Client: The target is a PAAR motif family protein from Pseudomonas.

Target sequence: MTRNDQPAKPEAIYRLATQGSRTRKGGVIRQASAPLTIMLDDGQIVRVAQTGDDAEYPDGSRAHIISGAGTQGQLQEQAVALVGSALSNGDEIIDTPQNTALISKRQGVPMADDFLTSVG

Starting nanobody: QVQLQESGGGLVQAGGSLRLSCAASERTSSIFYMGWFRQGPGKEREFAAAIITRIDITYYADSVKGRFTISRDNDKNTVYLQMNSLKPDDTAVYYCAASKNTGDVQLNNEKEYDYWGQGTQVTVSS

Predicted complex (target, then binder):
């Protein structure tokens, strides 16, 4: 019989996107602008990405991040970007070089209505 | 001035669990972020976990990720560190720290934290 003192299970986990995050169509966030930095395991410091930051593509084109953590995740005027954030060209952030900074959705606590909303 | 009071430390066998609490003298919503740092015997103080209290962003040192969970209870002005699967290397004095700064921050840098508790001892026996 499983004891009832197990840690609360998260409903969902959302990892923060940073400089170095990658998109489904091969874009990379080269320059990120959120007022928050993270140290990676190798000592490298990377900046958290936010809405308005660009993904750069091998063909030289760019698209900007258009969704993120919404007003719930707004550090200054822009929302932090996440794995799952949409880009202006229909692309999506699918990976991030860090695995330690995240937003957890708790059971019974709704995310803000604008969380990961890309409808413009 | 924010005053921080840690509790919940103690002696535990390897594989066990402890929950640390850090009570703040101000509402946690008026504090921008809080964190836990630890100092093992003969070691430099190191980052363990942090939370941005206005929003649900958490950040963990790689050495504790998956085993430790930081959380907050704004009604009690308290931040918690749930520590599971404890190892002897987790033995340390654990310090709660806080900052009201809303500028550019690096959550794992102890120099970013202005307010510190007195620490609580965690000892993990093998």
């Amino acid at each position: 019989m499983t004891r009832n003192d197990q840690p609360a299970k998260p409903e969902a986990i959302y990892r923060l996107a940073t400089q170095g995050s990658r998109t489904r169509k091969g874009g990379v966030i080269r320059q990120a602008s959120a007022p928050l930095t993270i140290m990676l395991d190798d000592g490298q410091i990377v900046r958290v990405a936010q809405t308005g930051d660009d993904a750069e593509y091998p063909d030289g084109s760019r698209a900007h991040i258009i969704s993120g953590a919404g007003t719930q995740g707004q550090l200054q005027e822009q929302a932090v970007a996440l794995v799952g954030s949409a880009l202006s060209n229909g692309d999506e952030i699918i990976d991030t070089p860090q695995n330690t900074a995240l937003i957890s959705k708790r059971q019974g606590v709704p995310m803000a209505d604008d969380f990961l909303t890309s409808v413009g | 001035q924010v005053q921080l009071q840690e509790s919940g430390g103690g002696l535990v066998q390897a594989g066990g669990s402890l929950r640390l609490s850090c009570a703040a003298s101000e509402r946690t919503s008026s504090i921008f972020y809080m964190g836990w740092f630890r100092q093992g015997p003969g070691k430099e103080r190191e980052f363990a976990a942090a939370i941005i209290t206005r929003i649900d962003i958490t950040y963990y040192a790689d050495s504790v990720k998956g085993r430790f969970t930081i959380s907050r209870d704004n009604d009690k002005n308290t931040v918690y560190l749930q520590m599971n699967s404890l190892k002897p290397d987790d033995t340390a004095v654990y310090y709660c720290a806080a900052s009201k700064n809303t500028g550019d921050v690096q959550l794992n840098n102890e120099k970013e934290y202005d307010y510190w508790g007195q620490g609580t001892q965690v000892t993990v026996s093998s």

Consultant: All the structures and binding outcomes here come from computation, not measurement.

Client: What happens with binder Ile52 and Ile55 to Phe in CDR2, plus Asp104 to His in CDR3?

Consultant: Predicted affinity is about the same. Phe52 keeps target Leu75 and adds target Leu36, while Phe55 shifts from target Gln72 and Gly73 to Gln74. His104 replaces a salt bridge to target Arg47 with a hydrogen bond. Gains and losses may cancel, and the starting nanobody remains the current lead.

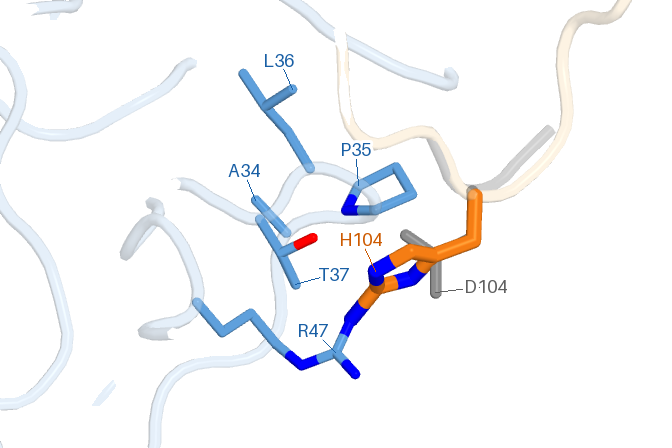
Asp104 to His near target Pro35, Thr37 and Arg47, with the old side chain gray, the new orange and the target blue. Dashes in these pictures mark polar contacts in a single prediction; the discussion ignores those that don't recur across predictions.

Client: And Asp56 to Gly in CDR2, with Lys100 to Arg and Asn108 to Asp in CDR3?

Consultant: These swaps are predicted to be harmless but bring no gain. Binder positions 56 and 108 only graze the target, and 100 has no lasting contact with either side chain, which probably explains the indifference.

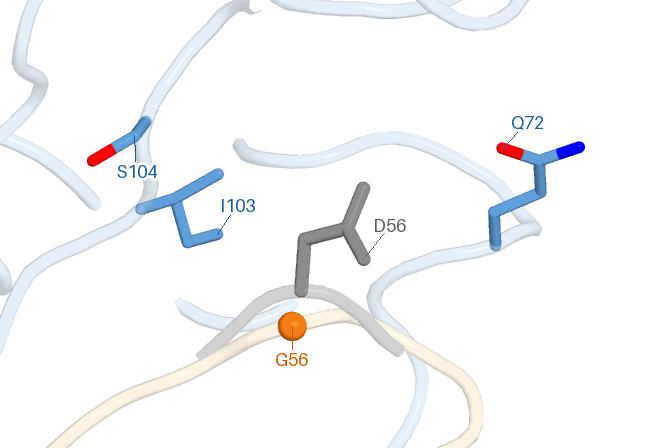
Asp56 to Gly near target Gln72, Ile103 and Ser104.

Client: What about Phe32 to Leu in CDR1, with Arg54 to Thr and Ile57 to Leu in CDR2?

Consultant: The predicted effect is neutral. Target Leu75 loses Phe32's light touch and Arg54's hydrogen bond to its backbone. Leu57 gives up target Val80 but still rests against target Leu16 and Ile103, so a similarly sized hydrophobic side chain seems adequate.

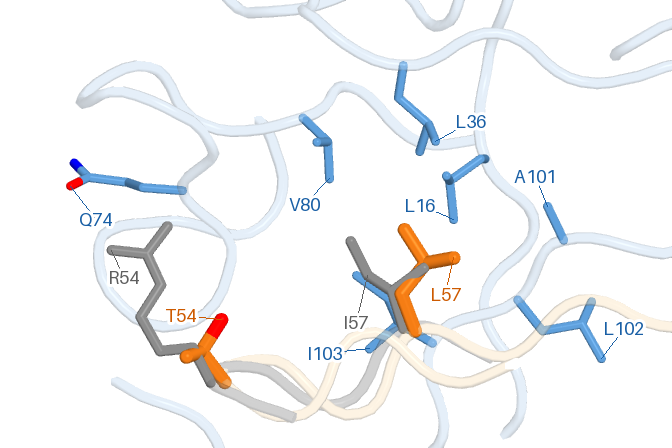
Ile57 to Leu and Arg54 to Thr, with target Leu16, Gln74, Val80 and Ile103.

Client: Asp56 to Asn, with Asp104 to Gln and Leu107 to Ile in CDR3?

Consultant: Predicted affinity is far lower. Asn56 stays peripheral, Gln104 trades the salt bridge to target Arg47 for a hydrogen bond, and Ile107 loses leucine's fit against target Leu36. His104 makes the same trade harmlessly, so I suspect isoleucine's branching near the backbone, though no swap is isolated.

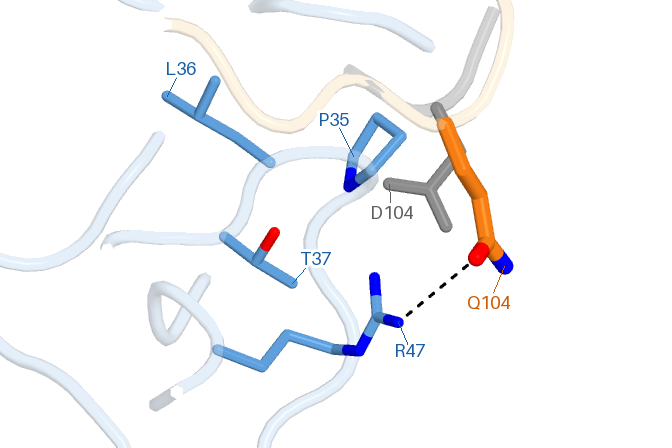
Asp104 to Gln beside target Pro35 and Arg47.

Client: How about Ile55 to Met, Asp56 to Phe and Asp104 to Phe?

Consultant: This mutant is predicted to be very harmful. Phe104 cannot keep aspartate's salt bridge to target Arg47, but the binder has no reliable placement, so contacts cannot explain the result.

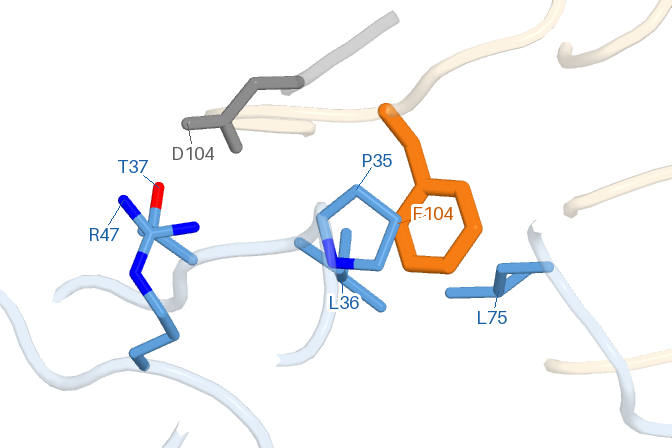
Asp104 to Phe, overlaid on the current lead's pose, near target Pro35 and Arg47.

Client: And Asp56 to Met alone?

Consultant: Predicted affinity hardly moves. Where aspartate only skims the surface, Met56 forms a backbone hydrogen bond with target Gln72. The negative charge appears dispensable, but the current lead stays.

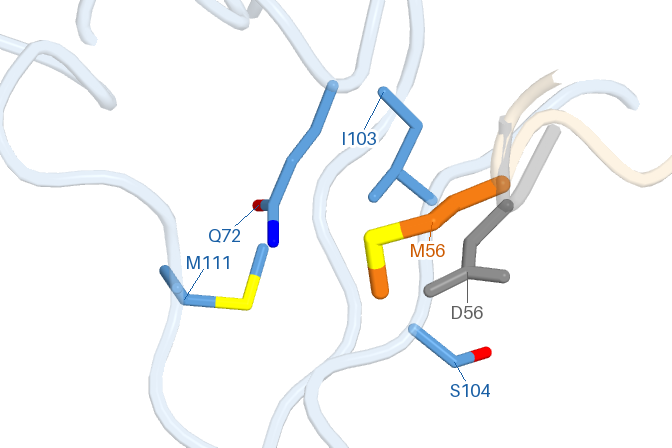
Asp56 to Met near target Gln72, Ile103 and Ser104.

Client: Asp56 to His instead?

Consultant: The predicted effect is negative. His56 brushes target Leu102, Ile103, Ser104 and Arg106 but no longer Gln72, and binder Arg54 loses its hydrogen bond to target Leu75. Since glycine and methionine are tolerated, the ring is a likelier problem than the missing charge.

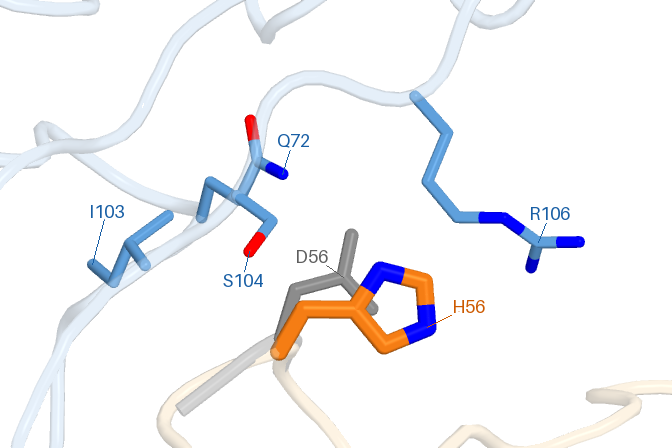
Asp56 to His near target Gln72, Ser104 and Arg106.

Client: What of Ile55 to Leu, Asp56 to Glu and Ile57 to Lys?

Consultant: Predicted affinity is much lower, and no dependable complex emerges. Ile57 normally sits against target Leu16, Val80 and Ile103. Burying lysine's charge in that greasy patch is plausibly costly, though the other swaps may contribute.

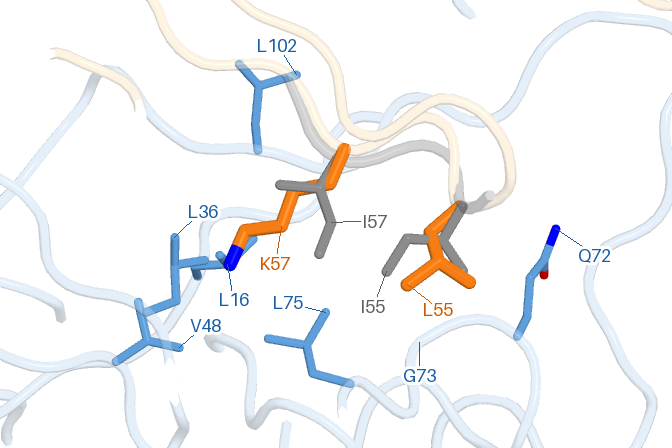
Ile55 to Leu and Ile57 to Lys, overlaid on the current lead's pose, near target Leu16, Gln72 and Gly73.

Client: Arg54 to Asn and Ile55 to Met, with Val105 to Tyr in CDR3?

Consultant: Together they are predicted to be harmless, with no advantage. Asn54 loses the bond to target Leu75, while Met55 lies along target Gly73, Gln74 and Leu75. Tyr105 drops the backbone pairing with target Pro35, keeps that with target Thr37 and leans on target Leu36, perhaps compensating.

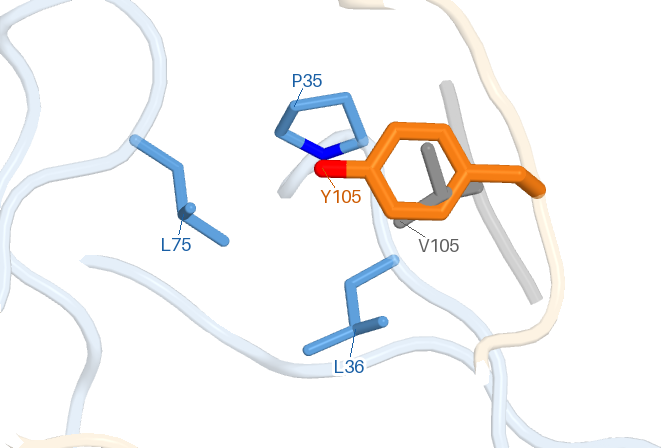
Val105 to Tyr near target Pro35, Leu36 and Leu75.

Client: And Asp56 to His and Ile57 to Trp, with Gln106 to Leu in CDR3?

Consultant: The predicted effect is strongly negative, with no trustworthy pose to inspect. His56 is already unfavorable alone, and tryptophan may be too large for the hydrophobic patch that Ile57 occupies.

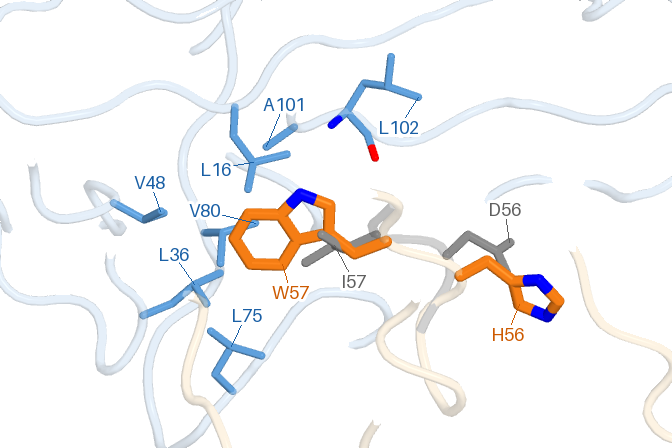
Ile57 to Trp and Asp56 to His, overlaid on the current lead's pose, near target Leu16, Val80 and Leu102.

Client: What does Thr58 to Ile do in CDR2?

Consultant: Predicted affinity is higher, making this the current lead. The backbone pairing with target Leu102 persists, while threonine's additional hydrogen bond gives way to packing against that leucine. A nonpolar neighbor apparently suits it better. Binder Gln106 also settles against target Thr37 and Met39.

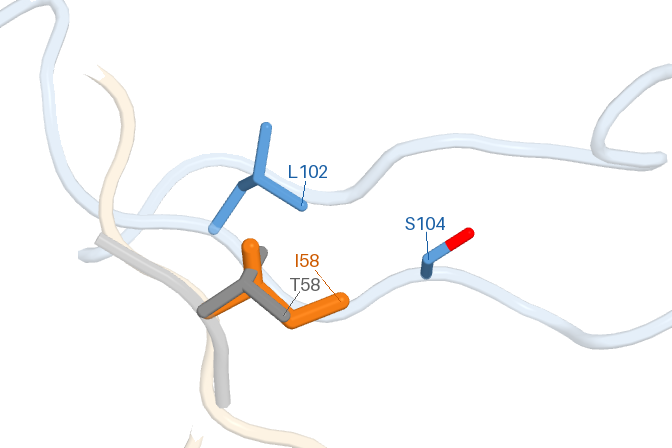
Thr58 to Ile beside target Leu102 and Ser104.

Client: Keeping Ile58, what about Asp56 to Glu, Ile57 to Phe and Val105 to Asn?

Consultant: That combination is predicted to be very harmful. Glu56 gains a salt bridge to target Arg106 and Phe57 touches more of the hydrophobic patch, but Asn105 loses valine's packing on target Leu36. That loss, or crowding by the ring, may outweigh the added contacts.

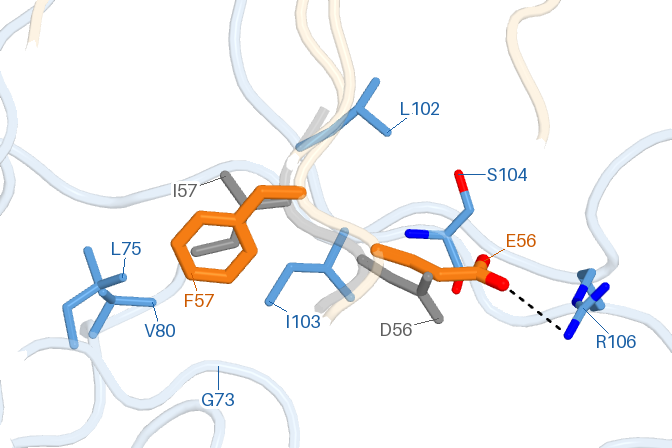
Ile57 to Phe and Asp56 to Glu near target Leu75, Val80, Ile103 and Arg106.

Client: Ile52 to Tyr and Tyr59 to Arg in CDR2, plus Leu107 to Val?

Consultant: Predicted affinity is lower. Tyr52 rests on target Leu75, but Arg59 exchanges packing against target Ile38, Thr100 and Ala101 for a hydrogen bond to that threonine. Val107 loses touch, and binder Val105 no longer pairs with target Pro35 and Thr37. A looser hold along that strand is a possible cause.

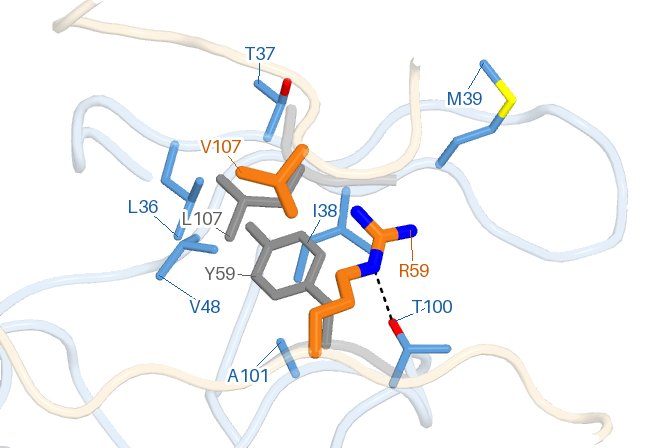
Tyr59 to Arg and Leu107 to Val near target Leu36, Ile38, Thr100 and Ala101.

Client: How does Ile58 to Met compare?

Consultant: The predicted effect is neutral, so Ile58 stays. Methionine preserves both backbone pairing and packing with target Leu102, suggesting that hydrophobicity matters more here than exact shape.

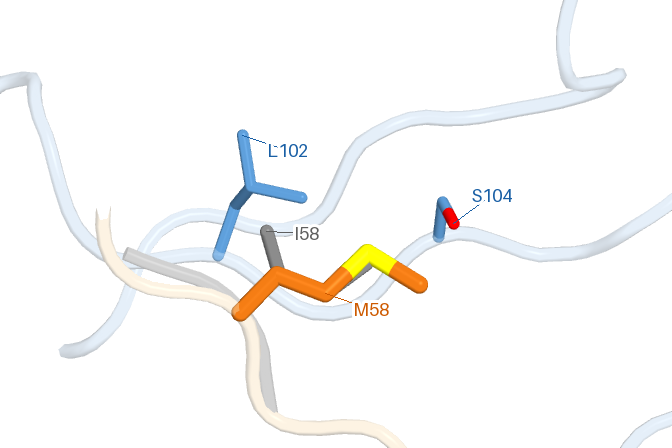
Ile58 to Met beside target Leu102 and Ser104.

Client: And Tyr59 to Ile?

Consultant: It is predicted to be harmless, though no better. Ile59 retains target Ala101 but loses packing on target Ile38 and Thr100 and the hydrogen bond to target Thr37. Tyrosine stays, yet neither its ring nor its hydroxyl seems essential.

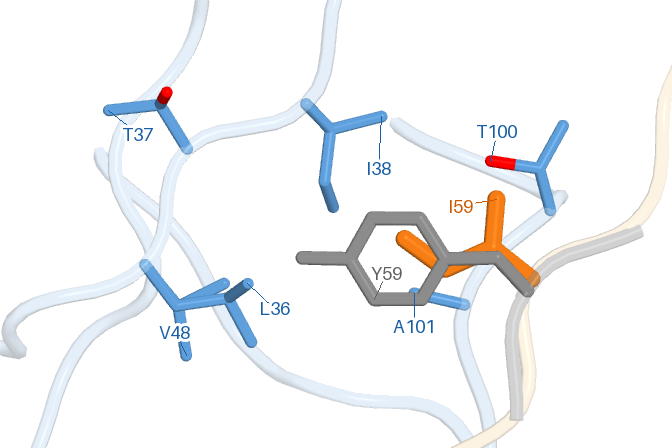
Tyr59 to Ile near target Thr37, Ile38, Thr100 and Ala101.

Client: What about Tyr33 to Phe in CDR1, with Ile55 to Val and Val105 to Ile?

Consultant: The predicted effect is positive, and all three join the current lead. Position 33 stays off the interface, and Val55 still covers target Gln72 and Gly73. Ile105 keeps valine's contacts and adds a hydrogen bond to target Thr37, while binder Asp56 pairs with target Gln72's backbone. The fit may be snugger, but no single swap can take credit.

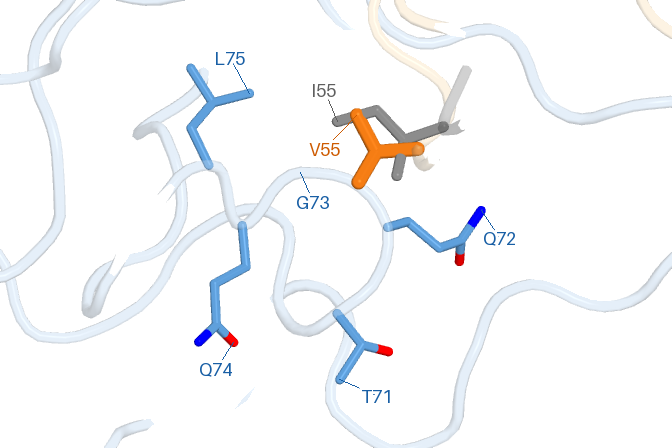
Ile55 to Val beside target Gln72 and Gly73.

Client: And Gly103 to Arg, Lys111 to Asp and Glu112 to Ala, all in CDR3?

Consultant: This mutant is predicted to be helpful and becomes the current lead. Direct contacts do not explain why: position 103 still only grazes target Pro35, and the others make no lasting contact. Elsewhere, binder Phe32 and Ile57 gain packing on target Leu75 and Leu16 respectively, while binder Asp104 loses its salt bridge and Leu107 its packing.

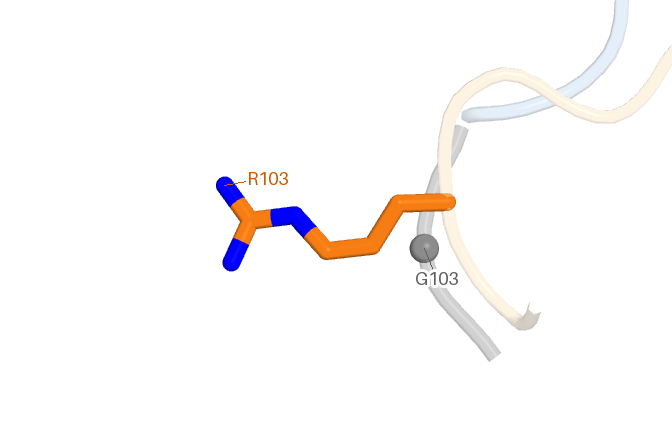
Gly103 to Arg, with no target residue near enough to draw.

Client: Which design is best overall?

Consultant: That last mutant, with predicted affinity far higher than at the start. It carries Tyr33 to Phe, Ile55 to Val, Thr58 to Ile, Gly103 to Arg, Val105 to Ile, Lys111 to Asp and Glu112 to Ala.

Its sequence: QVQLQESGGGLVQAGGSLRLSCAASERTSSIFFMGWFRQGPGKEREFAAAIITRVDIIYYADSVKGRFTISRDNDKNTVYLQMNSLKPDDTAVYYCAASKNTRDIQLNNEDAYDYWGQGTQVTVSS

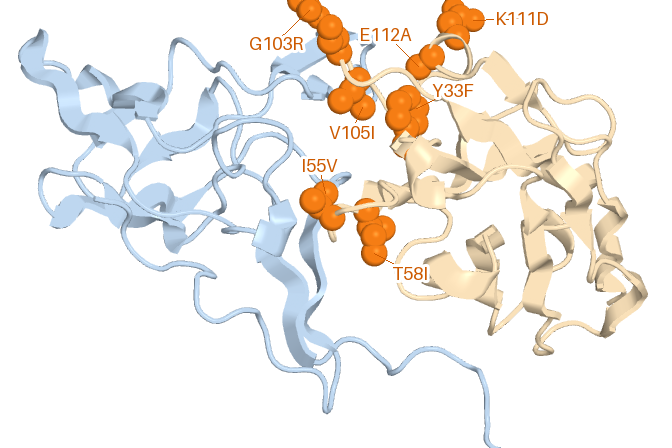
The whole final complex, with the target pale blue, the binder pale orange and side chains that differ from the start as orange spheres.

Client: So what does this target want from a binder?

Consultant: The predictions favor backbone pairing supported by medium-sized hydrophobic side chains. Binder Ile58 and framework Tyr60 pair with target Leu102 and Thr100, while binder Ile105 pairs with target Pro35 and Thr37. The clearest preference is for isoleucine or methionine at binder position 58.

They also favor isoleucine or leucine at 57 against the patch around target Leu16 and Ile103, a nonpolar residue at 55 beside target Gly73, tyrosine or isoleucine at 59 over target Ala101, and a side chain at 105 that covers target Leu36. The binder's Arg54 hydrogen bond and Asp104 salt bridge appear optional.

They argue against histidine at binder position 56. Less certainly, because those swaps come in groups, they disfavor charged or aromatic residues at 57, arginine at 59, asparagine at 105, and isoleucine or valine at 107.